# Side-chain edits in a nanobody against a fungal cytoplasmic protein

The surface covered by the binder combined a highly charged helix, a short strand and neighbouring loops. It belonged to a cytoplasmic protein from Pezizomycotina, of which the sequence studied may be a single domain. The binder was a nanobody, numbered here sequentially along its chain, as is the target.

Target sequence: MSEQESSPNYGRPLTDATLTIRVIKSFEYRTCKNAVLHHLDLTTLTAGELKEKVREHVKTMSGWKVYKNLELDTLKLYTKAQGTKTSNLIINMEDKDDSFVFRDDAKTLAEYGCEHETEISFFNWEAYAAFKANPVEKW

Starting nanobody: EVQLVESGGGLVQAGGSLRLSCAASGSISSNSIMGWYRQAPGKQRVVVASITSEGRTTYSNSVKGRFTISRDNAKNTVYLQMNSLKPEDTAVYYCWLLLDITDRYWGQGTQVTVSS

In silico complex, binder last:
Amino acid sequence: MSEQESSPNYGRPLTDATLTIRVIKSFEYRTCKNAVLHHLDLTTLTAGELKEKVREHVKTMSGWKVYKNLELDTLKLYTKAQGTKTSNLIINMEDKDDSFVFRDDAKTLAEYGCEHETEISFFNWEAYAAFKANPVEKW
Amino acid sequence: EVQLVESGGGLVQAGGSLRLSCAASGSISSNSIMGWYRQAPGKQRVVVASITSEGRTTYSNSVKGRFTISRDNAKNTVYLQMNSLKPEDTAVYYCWLLLDITDRYWGQGTQVTVSS
Repeated sequence: MSEQESSPNYGRPLTDATLTIRVIKSFEYRTCKNAVLHHLDLTTLTAGELKEKVREHVKTMSGWKVYKNLELDTLKLYTKAQGTKTSNLIINMEDKDDSFVFRDDAKTLAEYGCEHETEISFFNWEAYAAFKANPVEKW
Repeated sequence: EVQLVESGGGLVQAGGSLRLSCAASGSISSNSIMGWYRQAPGKQRVVVASITSEGRTTYSNSVKGRFTISRDNAKNTVYLQMNSLKPEDTAVYYCWLLLDITDRYWGQGTQVTVSS
């Protein structure tokens, strides 16, 4: 019997998970940079707290110079290890009515369904809305 | 190394007000986030409100318009002004501090009871 093989994605518990935050500089040029955050407790960490700590990371860490002036305000699910996927290289557009956007900063990441190895995009809403309304990209 | 001390809880009639305080001692970074959550008997904990050192606030939908969070950075103290209290607000209210994204501290909690 191979039931134990059917649960091979033994990820970390929600109380000790890794997330990848895809900080988007430009939708038009498809530029982003990942911040990988380890040992997070997703059952207590809220969307608002995540935003604040990623903003701090961008402002203080080496390698983020061209991102420091971005007005980062919006989190949106990009992918999960199980379930949510996309072939879009910059942002997940498989949702309807922006259902993948984290609209309530007081909700925990676990309440949004985040789990170990979830990838979340972090960007400026106005830039995103403009991109959605006119998805012409530079070639 | 960080200690959190809550005060201000108690019994109040519906429609009344209470103000909770929470003082943090120890080394606190300028980028800390402070806040409150609550837990009613037999229920899961619910985030109530948070505030950054820069004053940016977040409220759960259940308390918007009734509760106000504020912070005195010089004293490392967070306050929760709770107005128009309802029996549904009855819970133990816990202060918390997020110092680093992995470093969270909790207070012992203070009981708030709203009688109908």

All structures and binding effects described here were computed and would need to be confirmed by experiment.

In the starting model, the target's helix presented Glu49, Glu52, Lys53 and Glu56 to the nanobody's three binding loops, CDR1 to CDR3. CDR3 also reached the target's His39, Leu40, Thr44 and Leu45, while CDR2 extended to Asp105 and Ala106. Each mutant carried two edits and was compared with the working design, the best obtained up to that point. Edits were carried forward only where stated.

## 1. T58V and T102S

With T58V and T102S, predicted binding went up sharply. In CDR2, Val58 lay against the target's Asp105 and Ala106, as threonine had, and in CDR3 Ser102 kept the contact with the target's His39. Replacing a hydroxyl with a methyl group may have suited the nonpolar Ala106, but the unchanged contacts did not explain so large a gain. Both edits entered the working design.

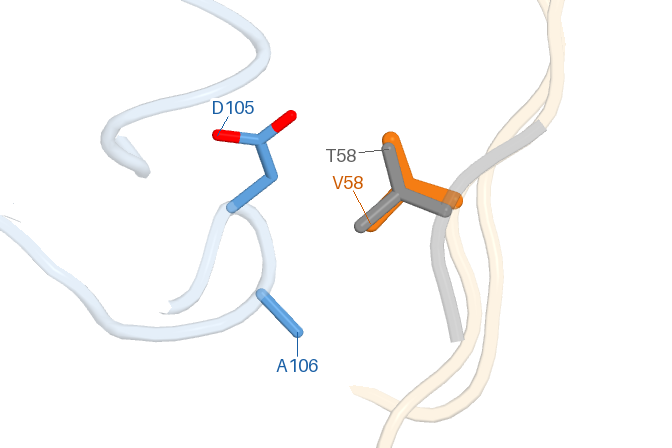
T58V beside the target's Asp105 and Ala106, with the old side chain in gray, the new one in orange and target residues in blue. Each close-up shows one of several predicted models, with close polar atoms joined by dashes; the text follows the consensus of the predictions, so the two can differ.

## 2. T52N and L99I

Against the working design, T52N with L99I likely lost on binding. In CDR2, Asn52 formed a hydrogen bond to the target's Glu52, where threonine had simply rested against it. In CDR3, Ile99 preserved the backbone hydrogen bond to the target's Lys53. An added hydrogen bond need not be a net gain, since polar groups must shed water to form it, and the branched isoleucine may also have constrained the loop.

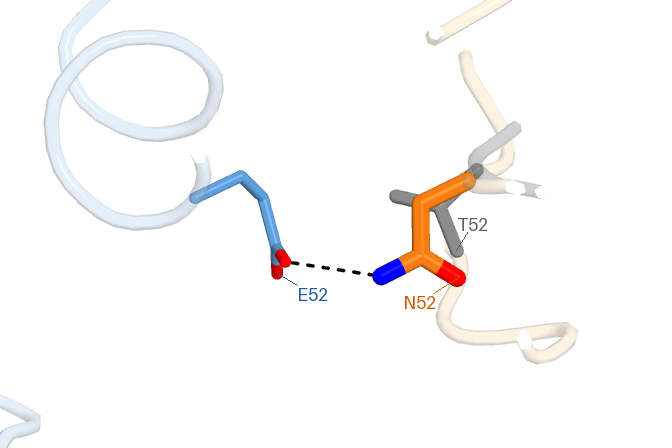
T52N and the target's Glu52.

## 3. L98N and R104D

L98N with R104D amounted to a large predicted setback, and the mutant could not be placed reliably on the target. In CDR3, Leu98 had lain against the target's Glu49 and Lys53, while Arg104 had hydrogen-bonded to Thr44 and formed a salt bridge with Glu49. Aspartate would bring a negative charge near that glutamate, and asparagine would remove nonpolar cover from the helix. Either could have been damaging.

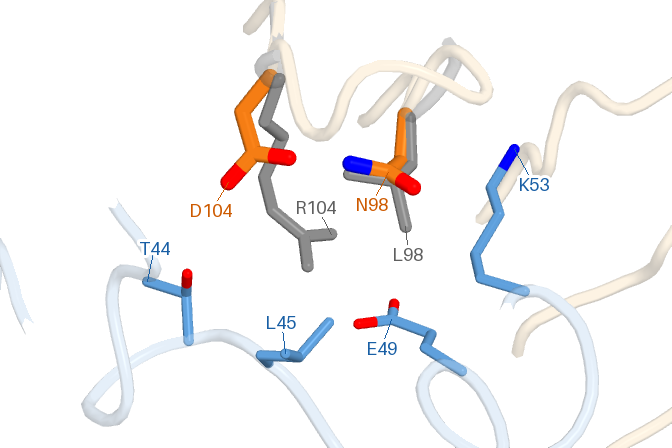
R104D and L98N, overlaid on the earlier pose, with the target's Thr44, Leu45, Glu49 and Lys53.

## 4. W96Y and L99G

Owing to W96Y and L99G together, the modelled complex strengthened. In CDR3, Tyr96 kept tryptophan's contact with the target's Glu49 and added a hydrogen bond to it. Gly99 retained the bond to the target's Lys53, which ran through the backbone and needed no side chain. The tyrosine hydroxyl or a more pliable loop could have supplied the gain. Both edits joined T58V and T102S in the working design, in which the binder's Ile33 also contacted Lys53.

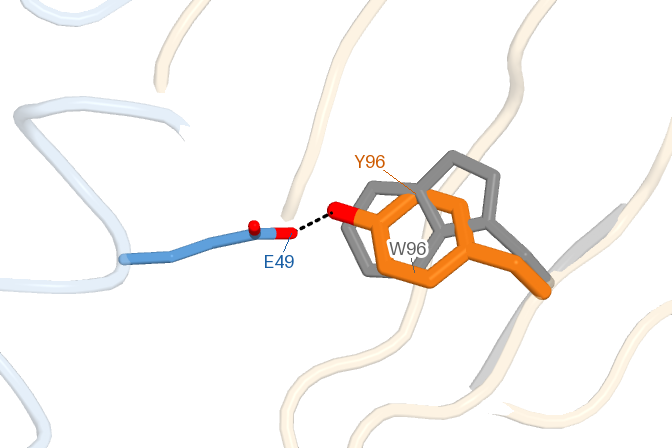
W96Y and the target's Glu49.

## 5. Y59D and I101R

Under Y59D and I101R, predicted binding fell steeply. Position 59 in CDR2 only grazed the target's Ala106, before and after. Ile101 in CDR3 had nestled against the target's Leu40, Leu45 and Lys53, whereas arginine merely brushed Lys53. The binder's Asn31, Ile33 and Gly99 also lost their hold on that lysine. New interactions from the binder's Glu54 to Lys59 and Ser102 to Lys53 did not compensate. A charged side chain was probably ill suited to the leucine patch.

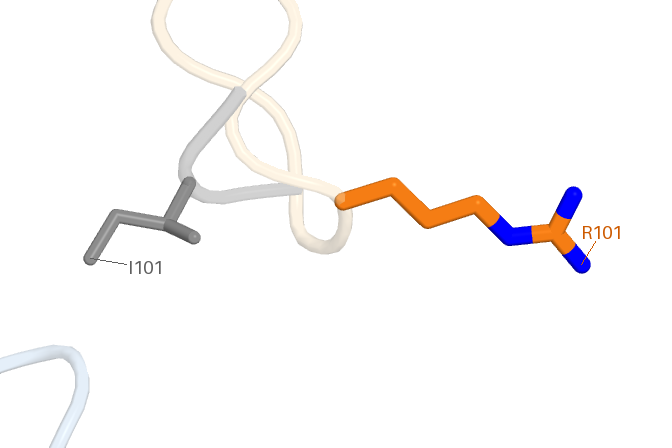
I101R, with the earlier binder overlaid on the new pose and no target residue near enough to be drawn.

## 6. I101N and S102R

Compared with the working design, I101N with S102R likely lost heavily on binding. Asn101 made no lasting contact with the target, and Arg102 lay against Leu40 where serine had met His39. The binder's Asn31 and Ile33 again parted from Lys53, although its Glu54 paired with Lys59 and its Arg56 met Arg55. The resemblance to the preceding mutant suggested that Ile101 helped to seat the other loops.

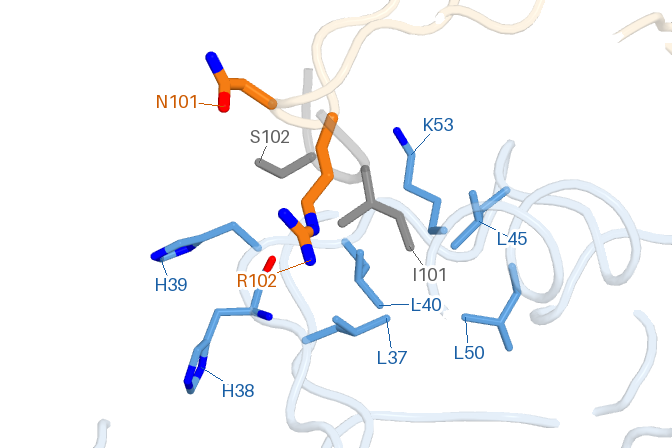
S102R and I101N among target residues including His39, Leu40, Leu45 and Lys53.

## 7. N31G and R104N

The net result of N31G and R104N was a major predicted setback. In CDR1, Gly31 kept the backbone hydrogen bond to the target's Lys53 but lost asparagine's hydrogen bond and contact with Glu56. Asn104, short and uncharged, scarcely reached the target's Thr44 and formed no salt bridge with Glu49. The binder's Ile33 also left Lys53. Polar interactions had thus gone from both ends of the helical site, and either loss may have mattered.

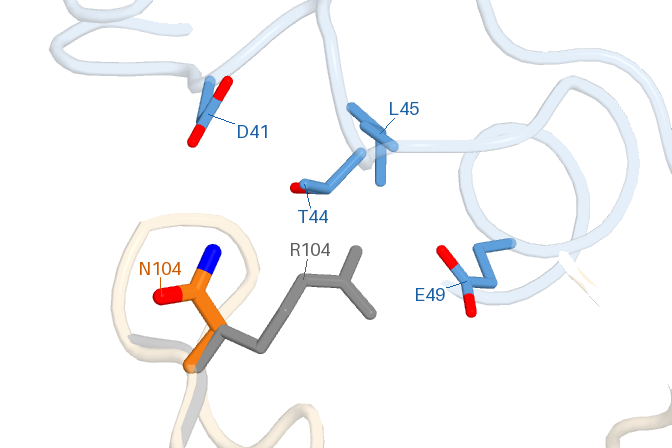
R104N with the target's Asp41, Thr44, Leu45 and Glu49.

## 8. I101H and R104N

As a result of I101H and R104N, the modelled complex weakened greatly, and no dependable binding arrangement emerged. Histidine offered a polar ring to the target leucines that had accommodated Ile101, while asparagine lacked the reach and charge with which Arg104 had engaged Thr44 and Glu49. Because R104N had still allowed a defined complex alongside N31G, the histidine probably added to the disruption.

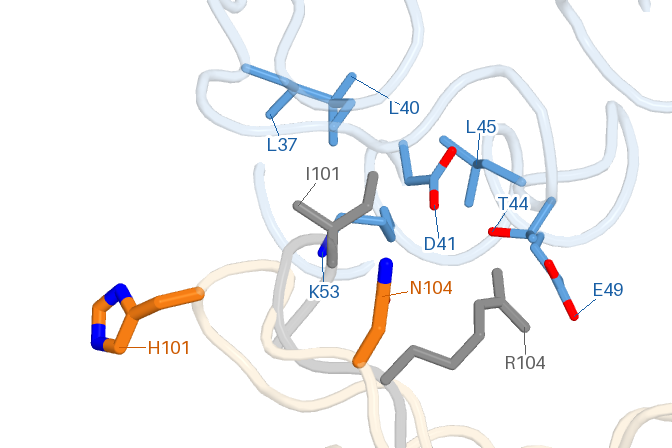
R104N and I101H near target residues including Leu40, Thr44, Leu45 and Glu49.

## 9. R56N and R104H

When R56N and R104H were introduced, predicted binding dropped markedly. Arg56 in CDR2 had formed a salt bridge with the target's Glu52, despite the like charge of Arg55 nearby, whereas asparagine made only glancing contact. His104 still touched the target's Thr44 and hydrogen-bonded to Glu49, but the salt bridge and the bonds to Thr44 were gone. Neutral polar groups appeared to be poor substitutes for arginine opposite these glutamates.

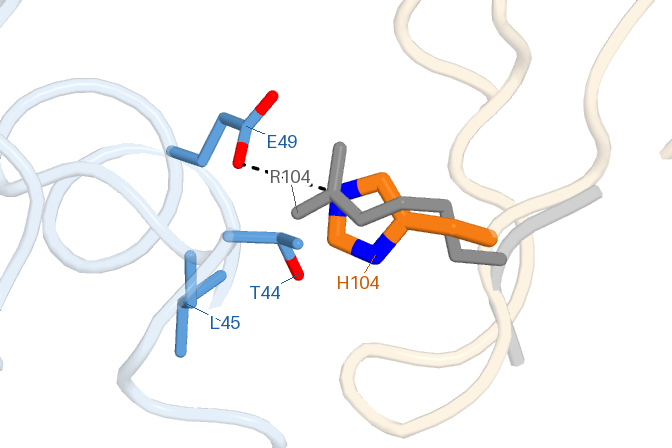
R104H with the target's Thr44, Leu45 and Glu49.

## 10. T52L and R104K

Set against the working design, T52L with R104K likely bound far less well. Leu52 rested on the target's Glu52 as threonine had. Lys104 kept a hydrogen bond to the Thr44 side chain but lost the bond to its backbone and the salt bridge with Glu49. New contacts from the binder's Ser53, Glu54 and Ile101 did not make up the difference. Arginine's broad guanidinium group may bridge partners that lysine's amine cannot, although the bulkier Leu52 could also have been responsible.

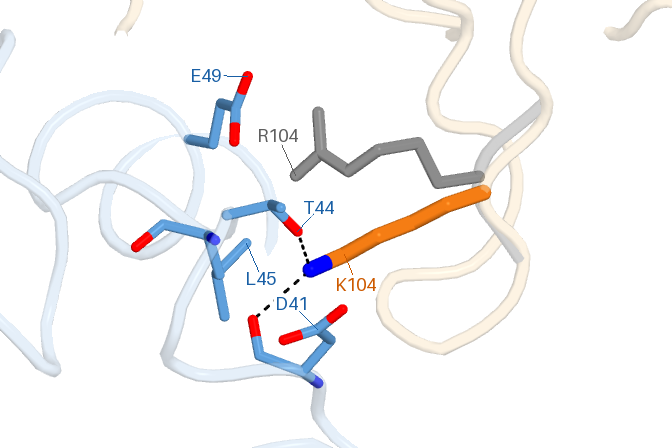
R104K with the target's Asp41, Thr44, Leu45 and Glu49.

## 11. I33D and Y96W

In summary, I33D with Y96W was a severe predicted setback, leaving the binder's placement uncertain. Ile33 in CDR1 had covered the target's Glu49, Glu52 and Lys53, so aspartate would put a negative charge beside both glutamates. Y96W gave up the hydroxyl that bonded to Glu49, but only restored a residue tolerated in earlier designs. Charge repulsion at position 33 was therefore the likelier cause.

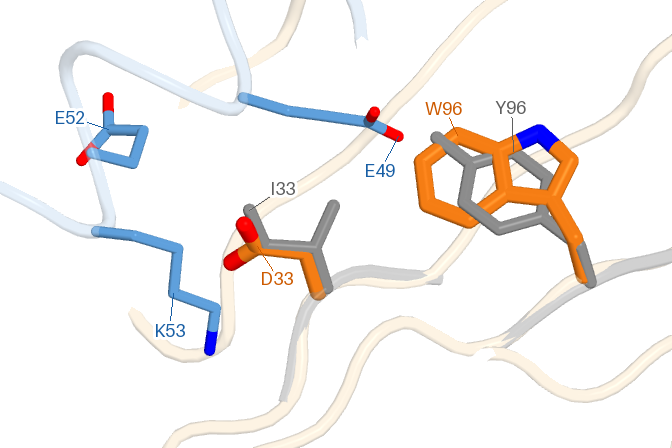
I33D and Y96W, overlaid on the earlier pose, with the target's Glu49, Glu52 and Lys53.

## 12. N31R and R56L

Through N31R and R56L, the predicted complex weakened substantially and no longer had a well-defined geometry. Leucine could not reproduce the salt bridge from Arg56 to the target's Glu52. Arginine at position 31 might have paired with the target's Glu56, but it was much longer than the asparagine that had bonded there and would also lie near the positive Lys53.

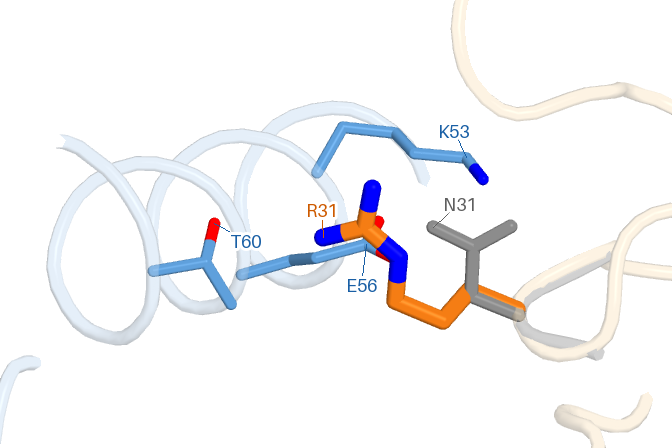
N31R, overlaid on the earlier pose, with the target's Lys53, Glu56 and Thr60.

## 13. N31V and S102Y

With N31V and S102Y, predicted binding went down considerably. Val31 kept the backbone bond to the target's Lys53 and still touched Glu56, but could not hydrogen-bond to it. Tyr102 retained the contact with the target's His39, reached His38 and bonded to its backbone. Elsewhere, the binder's Arg104 lost its hydrogen bonds to Thr44, its Ile33 left Lys53, and its Glu54 approached the like-charged Glu52. The local gain on the strand seemed to be outweighed by a shift across the interface.

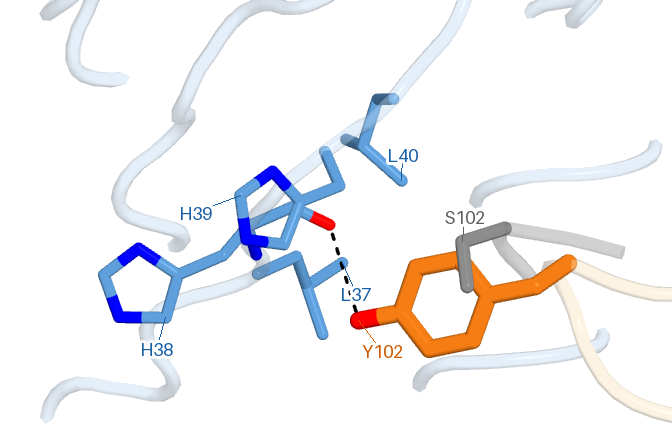
S102Y with the target's Leu37, His38, His39 and Leu40.

## 14. R56E and I101M

Relative to the working design, R56E with I101M likely lost by a wide margin, and the model settled on no trustworthy orientation. Glu56 in the binder reversed the charge that had paired with the target's Glu52. Methionine kept position 101 nonpolar, though without isoleucine's compact, branched shape against Leu40 and Leu45. Repulsion was a plausible cause, so methionine's own suitability remained open.

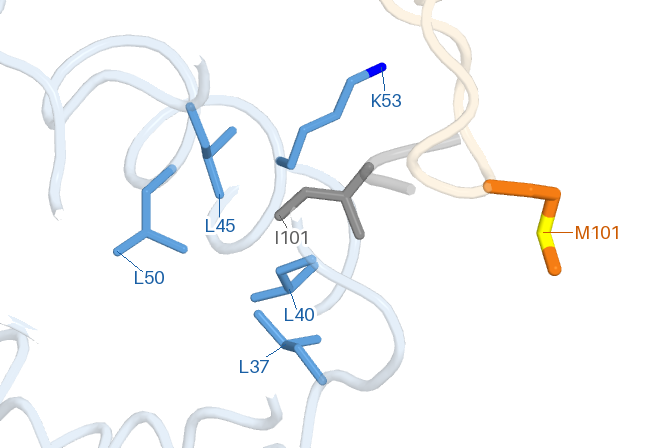
I101M, overlaid on the earlier pose, with target residues including Leu40, Leu45 and Lys53.

## 15. N31F and L98Y

Overall, N31F with L98Y represented a large predicted setback, and its contacts could not be assigned reliably. Phenylalanine had no side-chain donor to replace the bond from Asn31 to the target's Glu56. Tyrosine placed a rigid ring where Leu98 had fitted against Glu49 and Lys53. Two aromatic groups may have been more than this helical face could accommodate.

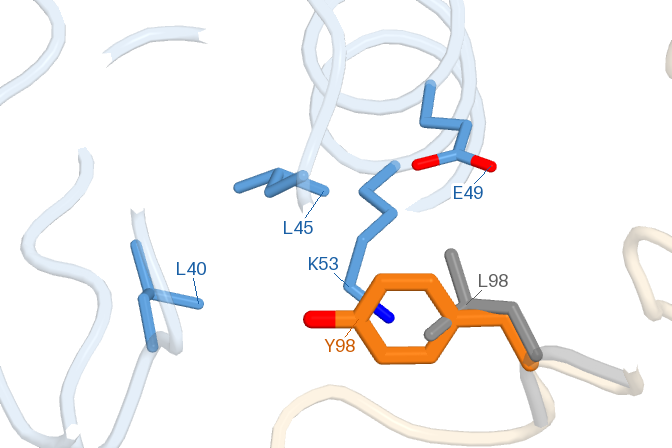
L98Y with the target's Leu40, Leu45, Glu49 and Lys53.

## 16. S32K and Y96L

On account of S32K and Y96L, the modelled complex became much weaker, with no convincing fit to the target. Ser32 in CDR1 had only skimmed the target's Lys53, and lysine would introduce both bulk and a like charge there. Leu96 could not make tyrosine's hydrogen bond to Glu49. Since Trp96 had lacked that bond too, its loss alone was an unlikely explanation.

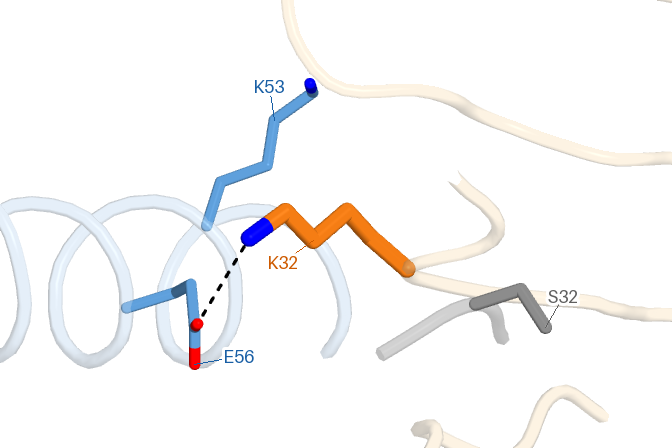
S32K with the target's Lys53 and Glu56.

## 17. Y96N and S102H

After Y96N and S102H, predicted binding stayed essentially where it was. Asn96 lost the hydrogen bond to the target's Glu49 and remained only marginally in contact, while His102 met His39 as serine had. Either the tyrosine's bond was dispensable or the histidine offset its loss, and the contacts did not distinguish between these readings. The working design was retained.

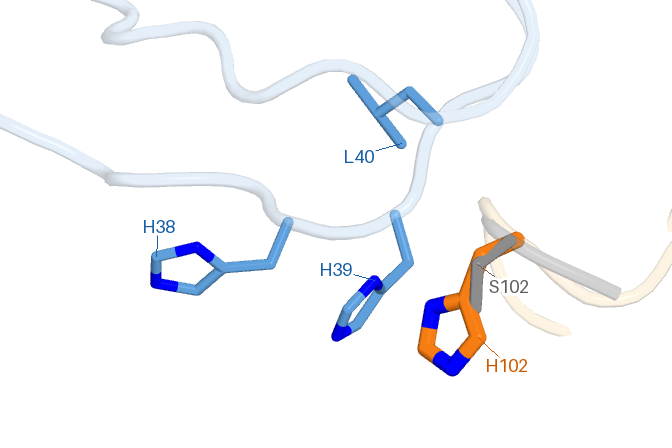
S102H with the target's His38, His39 and Leu40.

## 18. L98K and G99Y

Against the working design, L98K with G99Y likely lost a great deal of binding, and the binder's position was left unresolved. Lys98 might have attracted the target's Glu49, but would also face Lys53, which leucine had contacted without any charge penalty. Tyr99 added a large ring where the backbone had bonded to Lys53. Leucine and isoleucine had both preserved that bond, so glycine was not required for it.

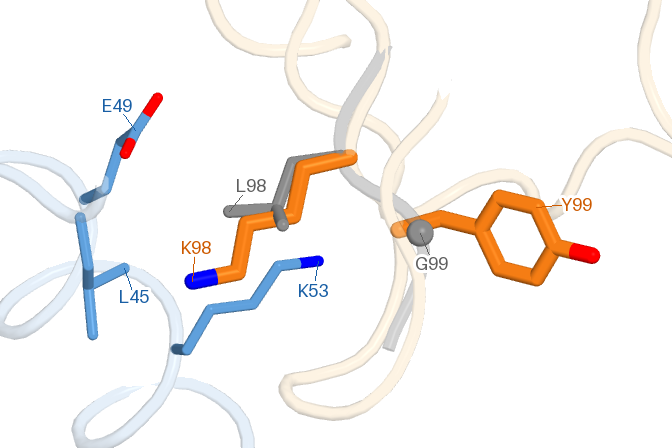
L98K and G99Y, overlaid on the earlier pose, with the target's Leu45, Glu49 and Lys53.

## The resulting design

The best design overall was mutant 4, carrying T58V, W96Y, L99G and T102S. It was predicted to bind far better than the starting nanobody, and its interface was modelled with confidence. Beyond the loops, the binder's framework residues Tyr37 and Trp106 contacted the target's Thr44, and its Val47 lay against Thr46 and Ala106.

Final nanobody: EVQLVESGGGLVQAGGSLRLSCAASGSISSNSIMGWYRQAPGKQRVVVASITSEGRTVYSNSVKGRFTISRDNAKNTVYLQMNSLKPEDTAVYYCYLLGDISDRYWGQGTQVTVSS

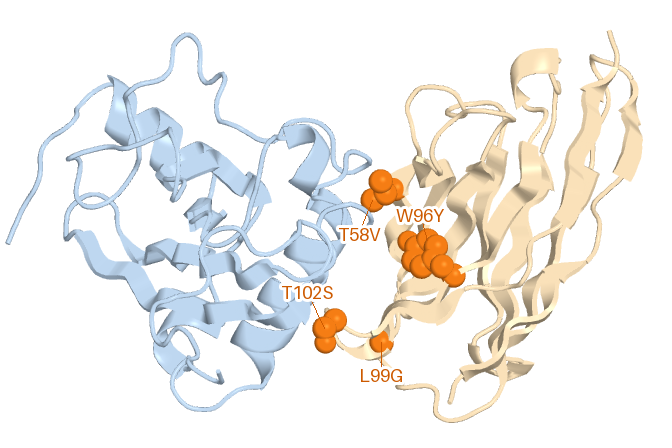
The whole final complex, with the target in pale blue, the binder in pale orange and the side chains that differ from the start as orange spheres.

## What the target asked of a binder

Because edits came in pairs, these preferences were inferences. The predictions favored arginine at binder position 104, spanning the target's Thr44 and Glu49, and at 56, opposite Glu52. They favored Ile101 on the Leu40 and Leu45 patch, aliphatic Ile33 and Leu98 along the helix, and Asn31 as a compact hydrogen-bond donor to Glu56. Every mutant that altered one of these positions was predicted to bind far less well.

Modest changes around that core were better received. The predictions favored Val58 with Ser102, and Tyr96 with Gly99, while retaining Thr52 and the backbone bonds from positions 31 and 99 to the target's Lys53. Asparagine at 96 and histidine at 102 were tolerated together. The predictions argued against acidic side chains facing the target's glutamates, new positive charges beside Lys53, polar groups on the leucine patch and added aromatic bulk at positions 31, 98 and 99.